# Minibinder mutations at the interface with a Sulfuracidifex DUF309 protein

The target is a DUF309 domain-containing protein from Sulfuracidifex.

Target sequence: MENVKKEELRTILFYNKTLFTKDLKELLRLRSNIIDIRKGPKYMEVDILGDYSGVITTLGDPLFKSNRFEDFSCFWDGRFWEAHEAIESLWRGERDLDMRNYYQALILVCASMIKFYKGELKVSDDLMEKALSLLTKVPGYKREEAFKKLISDYKKNNWSK

Starting binder sequence: SELEELKEIFKKGPKSAQELQNLAILALLGSFESGVTEEEFEEYHELIREIRREARKAFKKEQ

Modelled complex:
Amino acid sequence: MENVKKEELRTILFYNKTLFTKDLKELLRLRSNIIDIRKGPKYMEVDILGDYSGVITTLGDPLFKSNRFEDFSCFWDGRFWEAHEAIESLWRGERDLDMRNYYQALILVCASMIKFYKGELKVSDDLMEKALSLLTKVPGYKREEAFKKLISDYKKNNWSK
Amino acid sequence: SELEELKEIFKKGPKSAQELQNLAILALLGSFESGVTEEEFEEYHELIREIRREARKAFKKEQ
């Protein structure tokens, strides 16, 4: 009934961002089923489906790894792709138009950050302006409650460290 | 006030591009608090633009 190998494990390996090169992405794809390689403000992320031993052989041990997407709080650690996916999941299941606007705004904030660190500054600013526009559509009392969660997550991420 | 706290954090010591962008997002959230006047909203967004300019400078140095 349940197949132990029905689903390959997705793993993100985290390295110092300075290891990122254009050639590395192509090289790693020869050895592993690479979903993506991403350079954030803090980490280079190697997003892999299945066996990642080839990446370890090439790059050495990662700083850490993750095999699940966290909630949005990883945004504060510069993990914009994981934050984006977490909010997309919430957005897809949300029927309250106000909360959908809120989640879509957060999706755009993540996208804005991604564009910023790629050097696409104008696109980054445009995405942030769109996020701002969506946030103004959320009633103030809902907006305040949602923002308390974000600020609390920031404090936990930065205080406990 | 939150606006003044953010200004104090911004002027303290050198910050990474990531720290500056996080601060800009906190300022964005603060600009939507109830009781923020139109004048204060403009101050928040001027601060956000300043922070993002510094984030761009920090990003270039970190490249």

All structures, and all judgments of whether a mutation strengthens, weakens or preserves binding, are computed rather than measured.

## Helix 2 and the facing side of helix 3

Following Gln18Tyr, the binder is predicted to bind about as tightly as its parent, the starting design. In binder helix 2, Gln18 lies against target Pro41 and hydrogen-bonds to the backbone of target Trp76. Tyrosine keeps both interactions and extends to target Lys42 and Asp77, but covering these charged residues apparently adds little. Gln18 is retained.

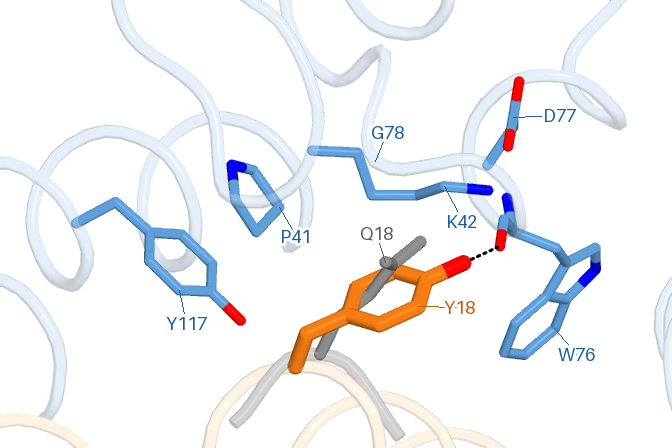
Gln18Tyr near target Pro41, Lys42, Trp76 and Asp77, with the old side chain in gray, the new one in orange and target residues in blue. Throughout, dashed lines are the polar contacts of just the one model drawn; the text goes by what most predictions agree on, which may be fewer bonds.

After Phe41Met, the modelled hold on the target is about as firm as the parent's. This helix 3 residue trades a marginal contact with target Leu132 for packing against target Arg143. Elsewhere, binder Arg49 gains a salt bridge to target Glu129, while binder Asn22 loses its hydrogen bond to the target Trp76 backbone. Gains and losses may cancel, and the parent is unchanged.

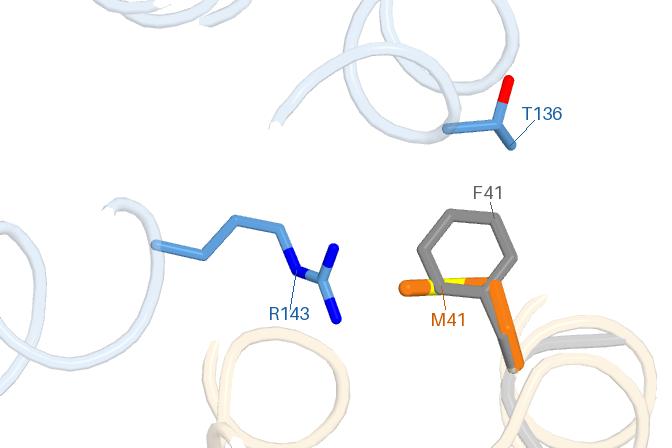
Phe41Met near target Thr136 and Arg143, with the old binder laid onto the new pose.

Under His45Gln, predicted binding is better. The helix 3 histidine rests on target Leu132, whereas glutamine only grazes it. The gains appear in helix 2, where binder Ile25, Leu26 and Leu28 pick up target Val109, Ile151 and Leu135, respectively. Replacing the ring with a flexible side chain may let that helix settle more closely onto the hydrophobic surface. This mutant becomes the parent.

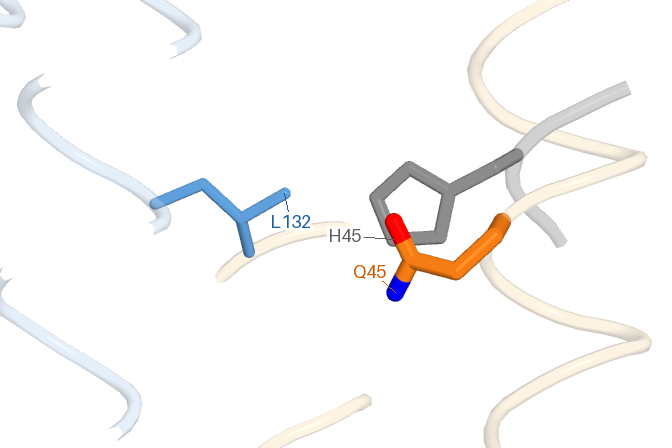
His45Gln beside target Leu132.

Gly30Ser + Arg56Lys ranks as a gain in predicted binding. In helix 2, Gly30 has no persistent target contact, and serine just brushes target Ile151. In helix 3, lysine preserves arginine's packing on target Leu121 and its salt bridge to target Asp125. Binder Leu26 loses contact with target Trp76. These contacts do not explain the gain, and neither mutation can be credited alone. Both join His45Gln in the new parent.

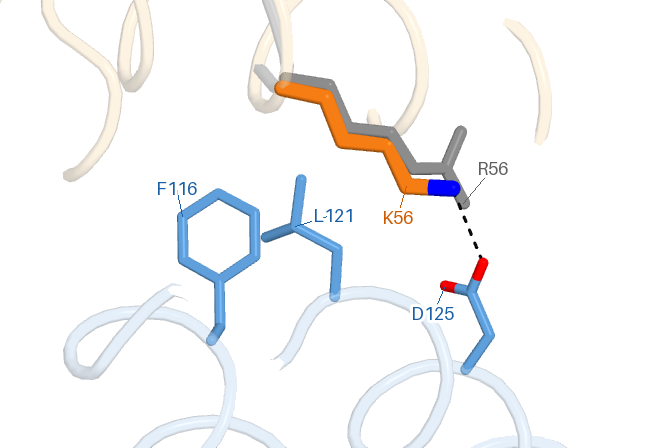
Arg56Lys with target Phe116, Leu121 and Asp125.

## The middle of helix 2 and the binder loops

The Ile25Leu variant is expected to bind less strongly than the parent. Ile25 of helix 2 fits among target Phe75, Trp76, Val109 and Met128. Leucine keeps only Phe75 of these, meeting target Phe80 and Met113 instead. The binder shifts, and its Asn22 loses target Trp76 and Tyr154. Since the isomers are similarly hydrophobic, the site probably favors the β-branched shape of isoleucine, which is kept.

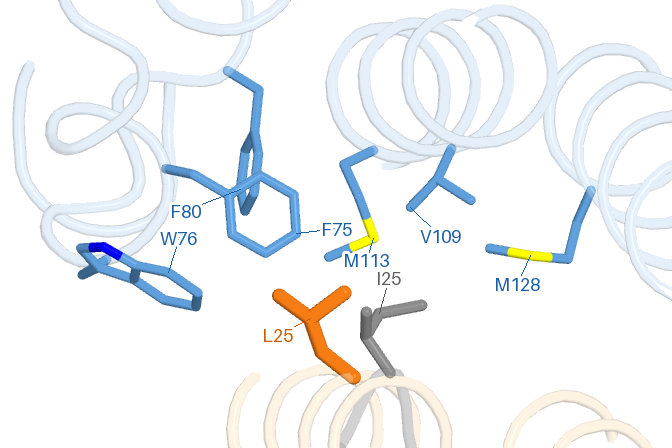
Ile25Leu among target Phe75, Trp76, Phe80, Val109, Met113 and Met128.

Following Ser34Pro, the binder is predicted to bind far less tightly. Ser34, in the loop after helix 2, hydrogen-bonds to target Glu144. Proline packs against target Glu144, Phe147 and Lys148, but it cannot donate a hydrogen bond and it constrains the backbone. Either property could underlie the accompanying change of pose, which pulls binder Asn22 off target Trp76. The mutation is dropped.

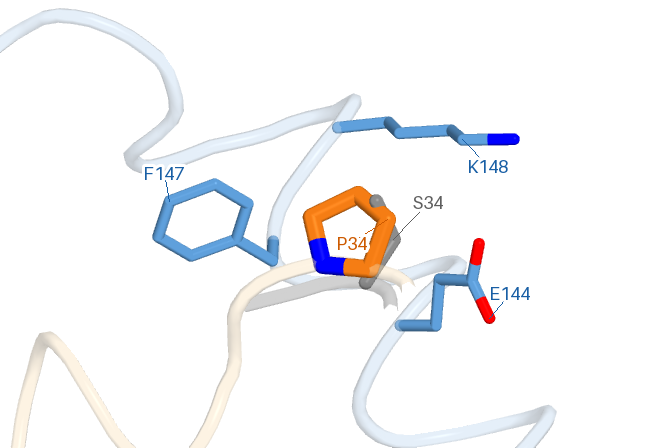
Ser34Pro near target Glu144, Phe147 and Lys148, with the old binder laid onto the new pose.

After Pro14Gly, the computed grip on the target is essentially that of the parent. Neither residue makes a lasting target contact from this position in the loop before helix 2, and any added flexibility seems to matter little. Pro14 stays.

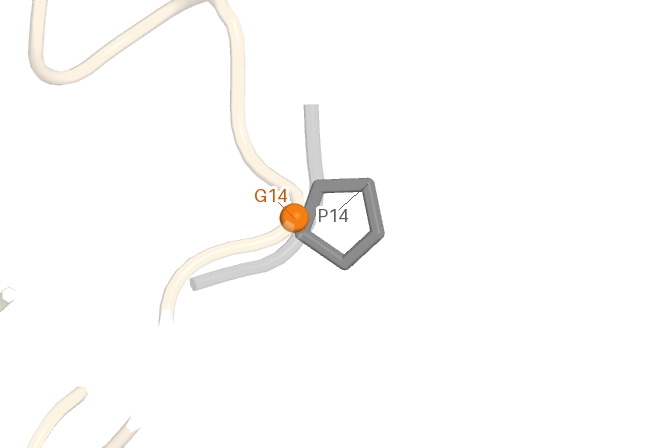
Pro14Gly, with no target residue near enough to be drawn.

## The end of helix 2

Under Phe32Leu + Ser34Pro, predicted binding is worse. Binder Phe32 spans target Leu132, Leu135, Thr136, Arg143 and Phe147, and makes a backbone hydrogen bond to Arg143. The smaller leucine keeps Leu135 and Phe147 and reaches target Tyr102, but loses the rest. Proline again forfeits the hydrogen bond to target Glu144, and the binder moves. Because Ser34Pro is unfavorable alone, the loss cannot be assigned to leucine. Neither mutation is kept.

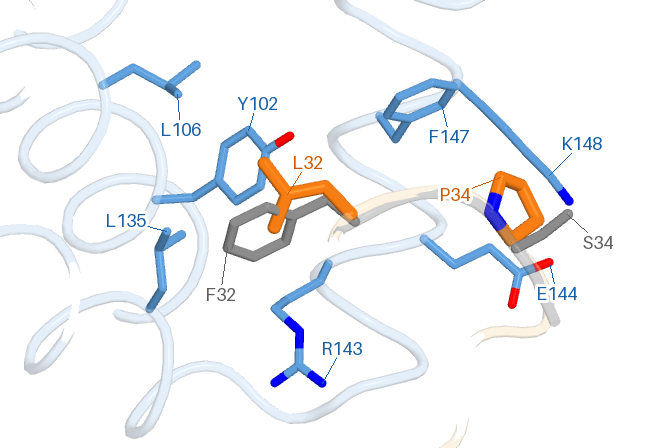
Phe32Leu + Ser34Pro near target Tyr102, Leu135, Arg143, Glu144 and Phe147, with the old binder laid onto the new pose.

Phe32Leu + Lys56Arg counts as a setback for predicted binding. The restored arginine makes the same contacts as lysine, with target Leu121 and Asp125. Leucine gives up target Leu132, Thr136 and the hydrogen bond to Arg143, and in the shifted pose binder Asn22 leaves target Trp76 and Tyr154. Loss of the aromatic ring is the likelier cause, although this pair does not isolate it. The parent stands.

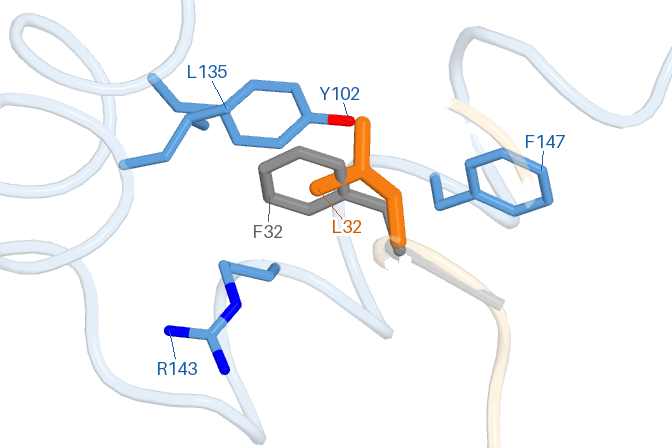
Phe32Leu near target Tyr102, Leu135, Arg143 and Phe147, with the old binder laid onto the new pose.

The Leu28Val variant is expected to bind much less strongly. Binder Leu28, a turn before Phe32, reaches target Leu135, whereas the shorter valine meets target Leu132 instead. Reduced reach and valine's lower helix propensity may both contribute, but this small change in contacts does not by itself account for so large a loss. Leu28 is retained.

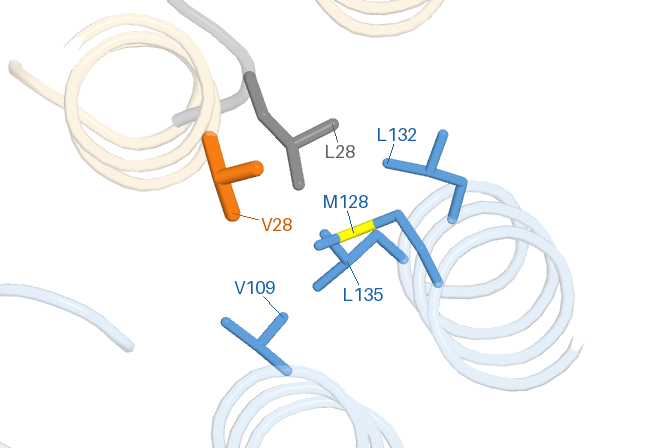
Leu28Val among target Val109, Met128, Leu132 and Leu135.

## Along the helical binding face

Following Gln21Asn, the binder is predicted to bind about as tightly as the parent. The shorter amide in helix 2 still lies against target Met113 and Phe116, and adds a hydrogen bond to target Tyr117. Binder Ala55 and Lys56 gain packing on Phe116, while binder Arg52 loses target Met128. Either amide appears to suit the site, and Gln21 remains.

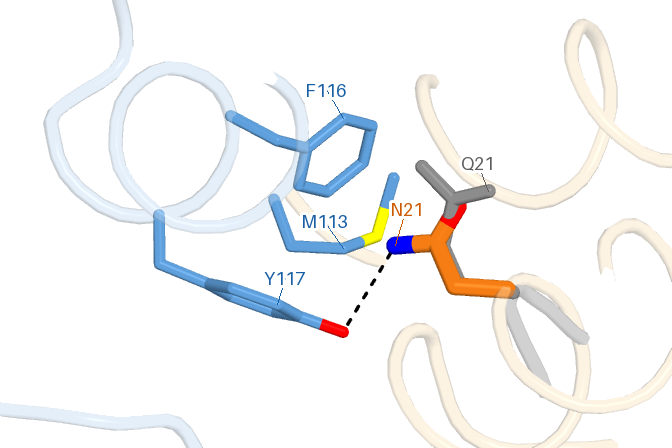
Gln21Asn beside target Met113, Phe116 and Tyr117.

After Gln18Arg + Phe32Tyr, the modelled binder holds the target more loosely. Arginine keeps target Pro41 and hydrogen-bonds to the target Trp76 backbone, but brings a positive charge close to target Lys42. Tyrosine keeps target Leu135 and Arg143 while losing Leu132, Thr136, Phe147 and the backbone hydrogen bond. Charge repulsion and a poorly accommodated hydroxyl are both plausible causes and cannot be separated here. The pair is discarded.

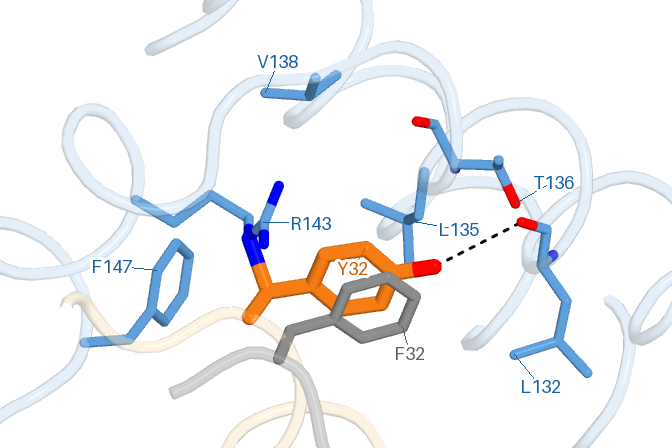
Phe32Tyr among target Leu132, Leu135, Thr136, Arg143 and Phe147.

Under Leu26Glu + Ala55Pro, predicted binding is far worse. In the parent, Leu26 of helix 2 covers target Ile151 and Tyr154, and Ala55 of helix 3 lightly contacts target Phe116. The mutant cannot be placed reliably on the target, so its contacts are unknown. A carboxylate on a hydrophobic patch and a proline within a helix could each be disruptive. Neither is carried forward.

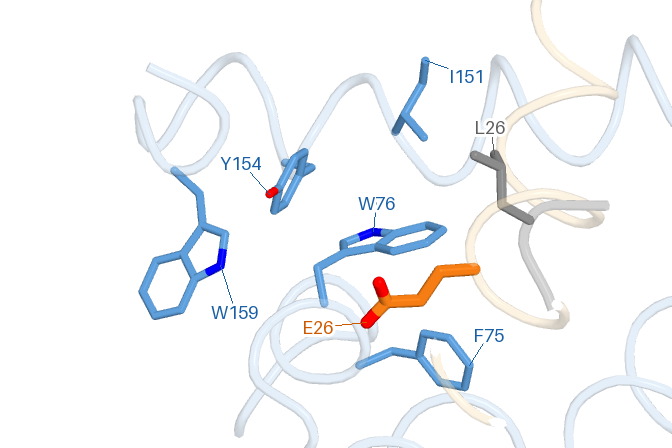
Leu26Glu near target Trp76, Ile151 and Tyr154.

Ile9Lys + Phe59Ile rates as neutral for predicted binding. In helix 1, lysine lies against target Trp159 as isoleucine does, presumably through its aliphatic stem. In helix 3, isoleucine keeps phenylalanine's contacts with target Phe116 and Tyr117 but loses Gly119. New packing of binder Ala17 and Ala55 on Phe116, and a hydrogen bond from binder Gln63 to the Tyr117 backbone, may compensate. The parent is unchanged.

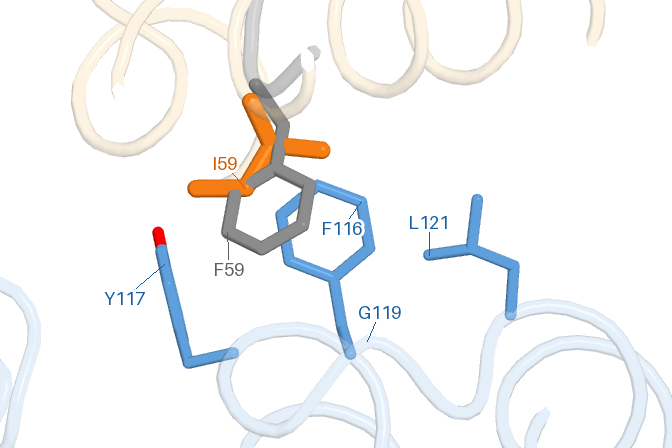
Phe59Ile near target Phe116, Tyr117, Gly119 and Leu121.

The Asn22Asp + Phe32Leu variant is expected to bind less strongly. Asn22 of helix 2 hydrogen-bonds to the target Trp76 backbone and packs against Trp76 and target Tyr154. Aspartate, which lacks the amide donor, loses these interactions and meets target Trp159. Leu32 again covers less than phenylalanine, and the binder shifts, taking its Ile25 away from target Trp76, Val109 and Met128. Either mutation could be responsible, and both are dropped.

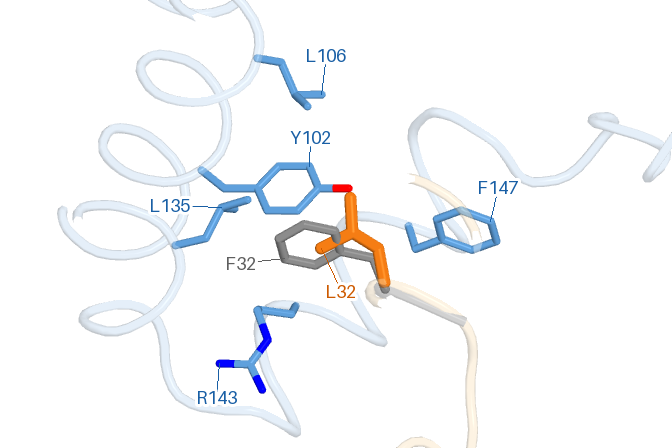
Phe32Leu near target Tyr102, Leu135, Arg143 and Phe147, with the old binder laid onto the new pose.

## The start of helix 2 and the flanking helices

Following Ala17Phe, the binder is predicted to bind less tightly. Ala17, at the start of helix 2, only skims target Phe116 and Tyr117. Phenylalanine packs against both, but the pose changes and binder Asn22 loses its interactions with target Trp76 and Tyr154. The added bulk may fit only at the expense of the surrounding interface. Alanine is kept.

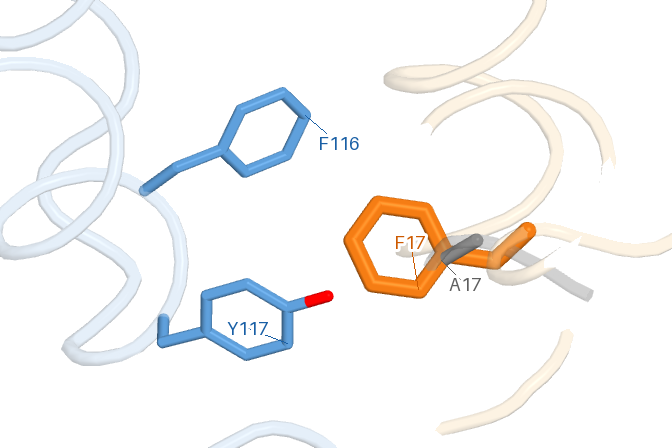
Ala17Phe beside target Phe116 and Tyr117.

After Leu6Asn + Ala55Pro, the predicted hold on the target is much weaker, and no reliable pose emerges. Leu6 in helix 1 has no consistent target contact, so a polar replacement would more likely act through the binder's own fold. Proline in helix 3 is common to both mutants that lack a dependable pose, which makes it suspect, though it is never tested alone. The parent is retained.

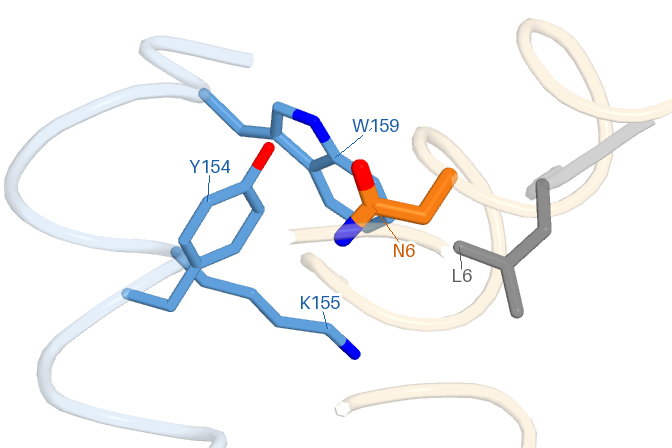
Leu6Asn near target Tyr154, Lys155 and Trp159, with the mutant laid onto the parent's pose.

Under Ala17Leu, predicted binding is worse. Like phenylalanine, leucine turns alanine's light touch on target Phe116 and Tyr117 into full packing. Here the pose holds: binder Gln18 gains a hydrogen bond to the target Trp76 backbone, binder Ala55 gains Phe116, and binder Arg52 loses target Met128. These changes do not clearly explain the loss, but both replacements suggest that position 17 prefers a small residue. Ala17 stays.

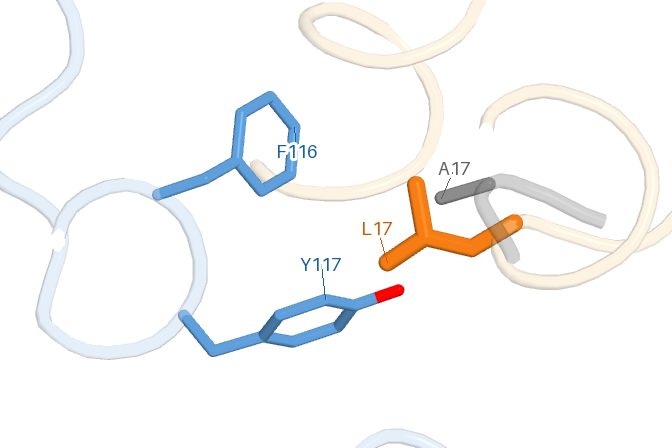
Ala17Leu beside target Phe116 and Tyr117.

## The resulting interface

The best design carries Gly30Ser + His45Gln + Arg56Lys. It is predicted to bind far better than the starting design, with a confidently modelled interface.

Final binder sequence: SELEELKEIFKKGPKSAQELQNLAILALLSSFESGVTEEEFEEYQELIREIRREAKKAFKKEQ

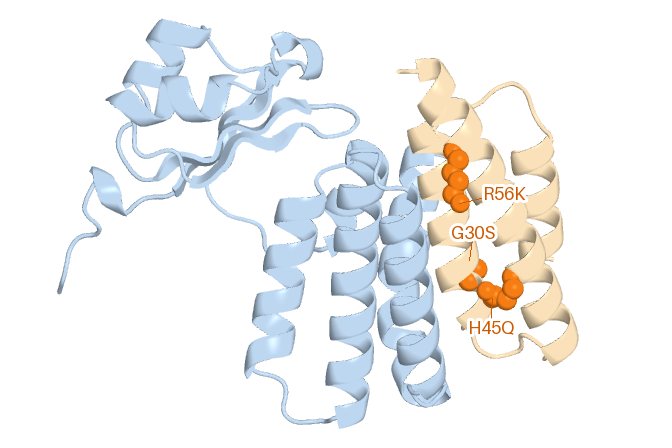
The whole final complex, with the target in pale blue, the binder in pale orange and side chains that differ from the start as orange spheres.

The predictions favor a binder whose helix 2 presents closely fitting hydrophobic side chains. These are isoleucine at 25 against target Phe75, Trp76, Val109 and Met128, leucine at 28 reaching target Leu135, and phenylalanine at 32 between target Leu132, Leu135, Arg143 and Phe147. Binder Leu26 and Leu29 extend this surface over target Trp76, Leu150, Ile151 and Tyr154. The case for Ile25 and Leu28 rests on single mutations, whereas Phe32 and Leu26 are changed only in pairs and Leu29 is untested.

The favored models also use hydrogen bonds from binder Asn22 to the target Trp76 backbone and from binder Ser34 to target Glu144. In helix 3 they have glutamine rather than histidine at 45, basic residues at 52 and 56 facing target Asp125, and a hydrophobic residue at 59 against target Phe116 and Tyr117. Tyrosine at 18, asparagine at 21, glycine at 14 and methionine at 41 appear tolerated, as does lysine at 9 paired with isoleucine at 59.

The predictions disfavor bulky hydrophobic residues at 17, leucine at 25, valine at 28 and proline at 34. Paired mutations also argue, less directly, against proline at 55, acidic residues at 22 or 26, and arginine at 18 beside target Lys42. Additional local contacts often bring no predicted benefit, and the models favor preserving the fit of helix 2 as a whole.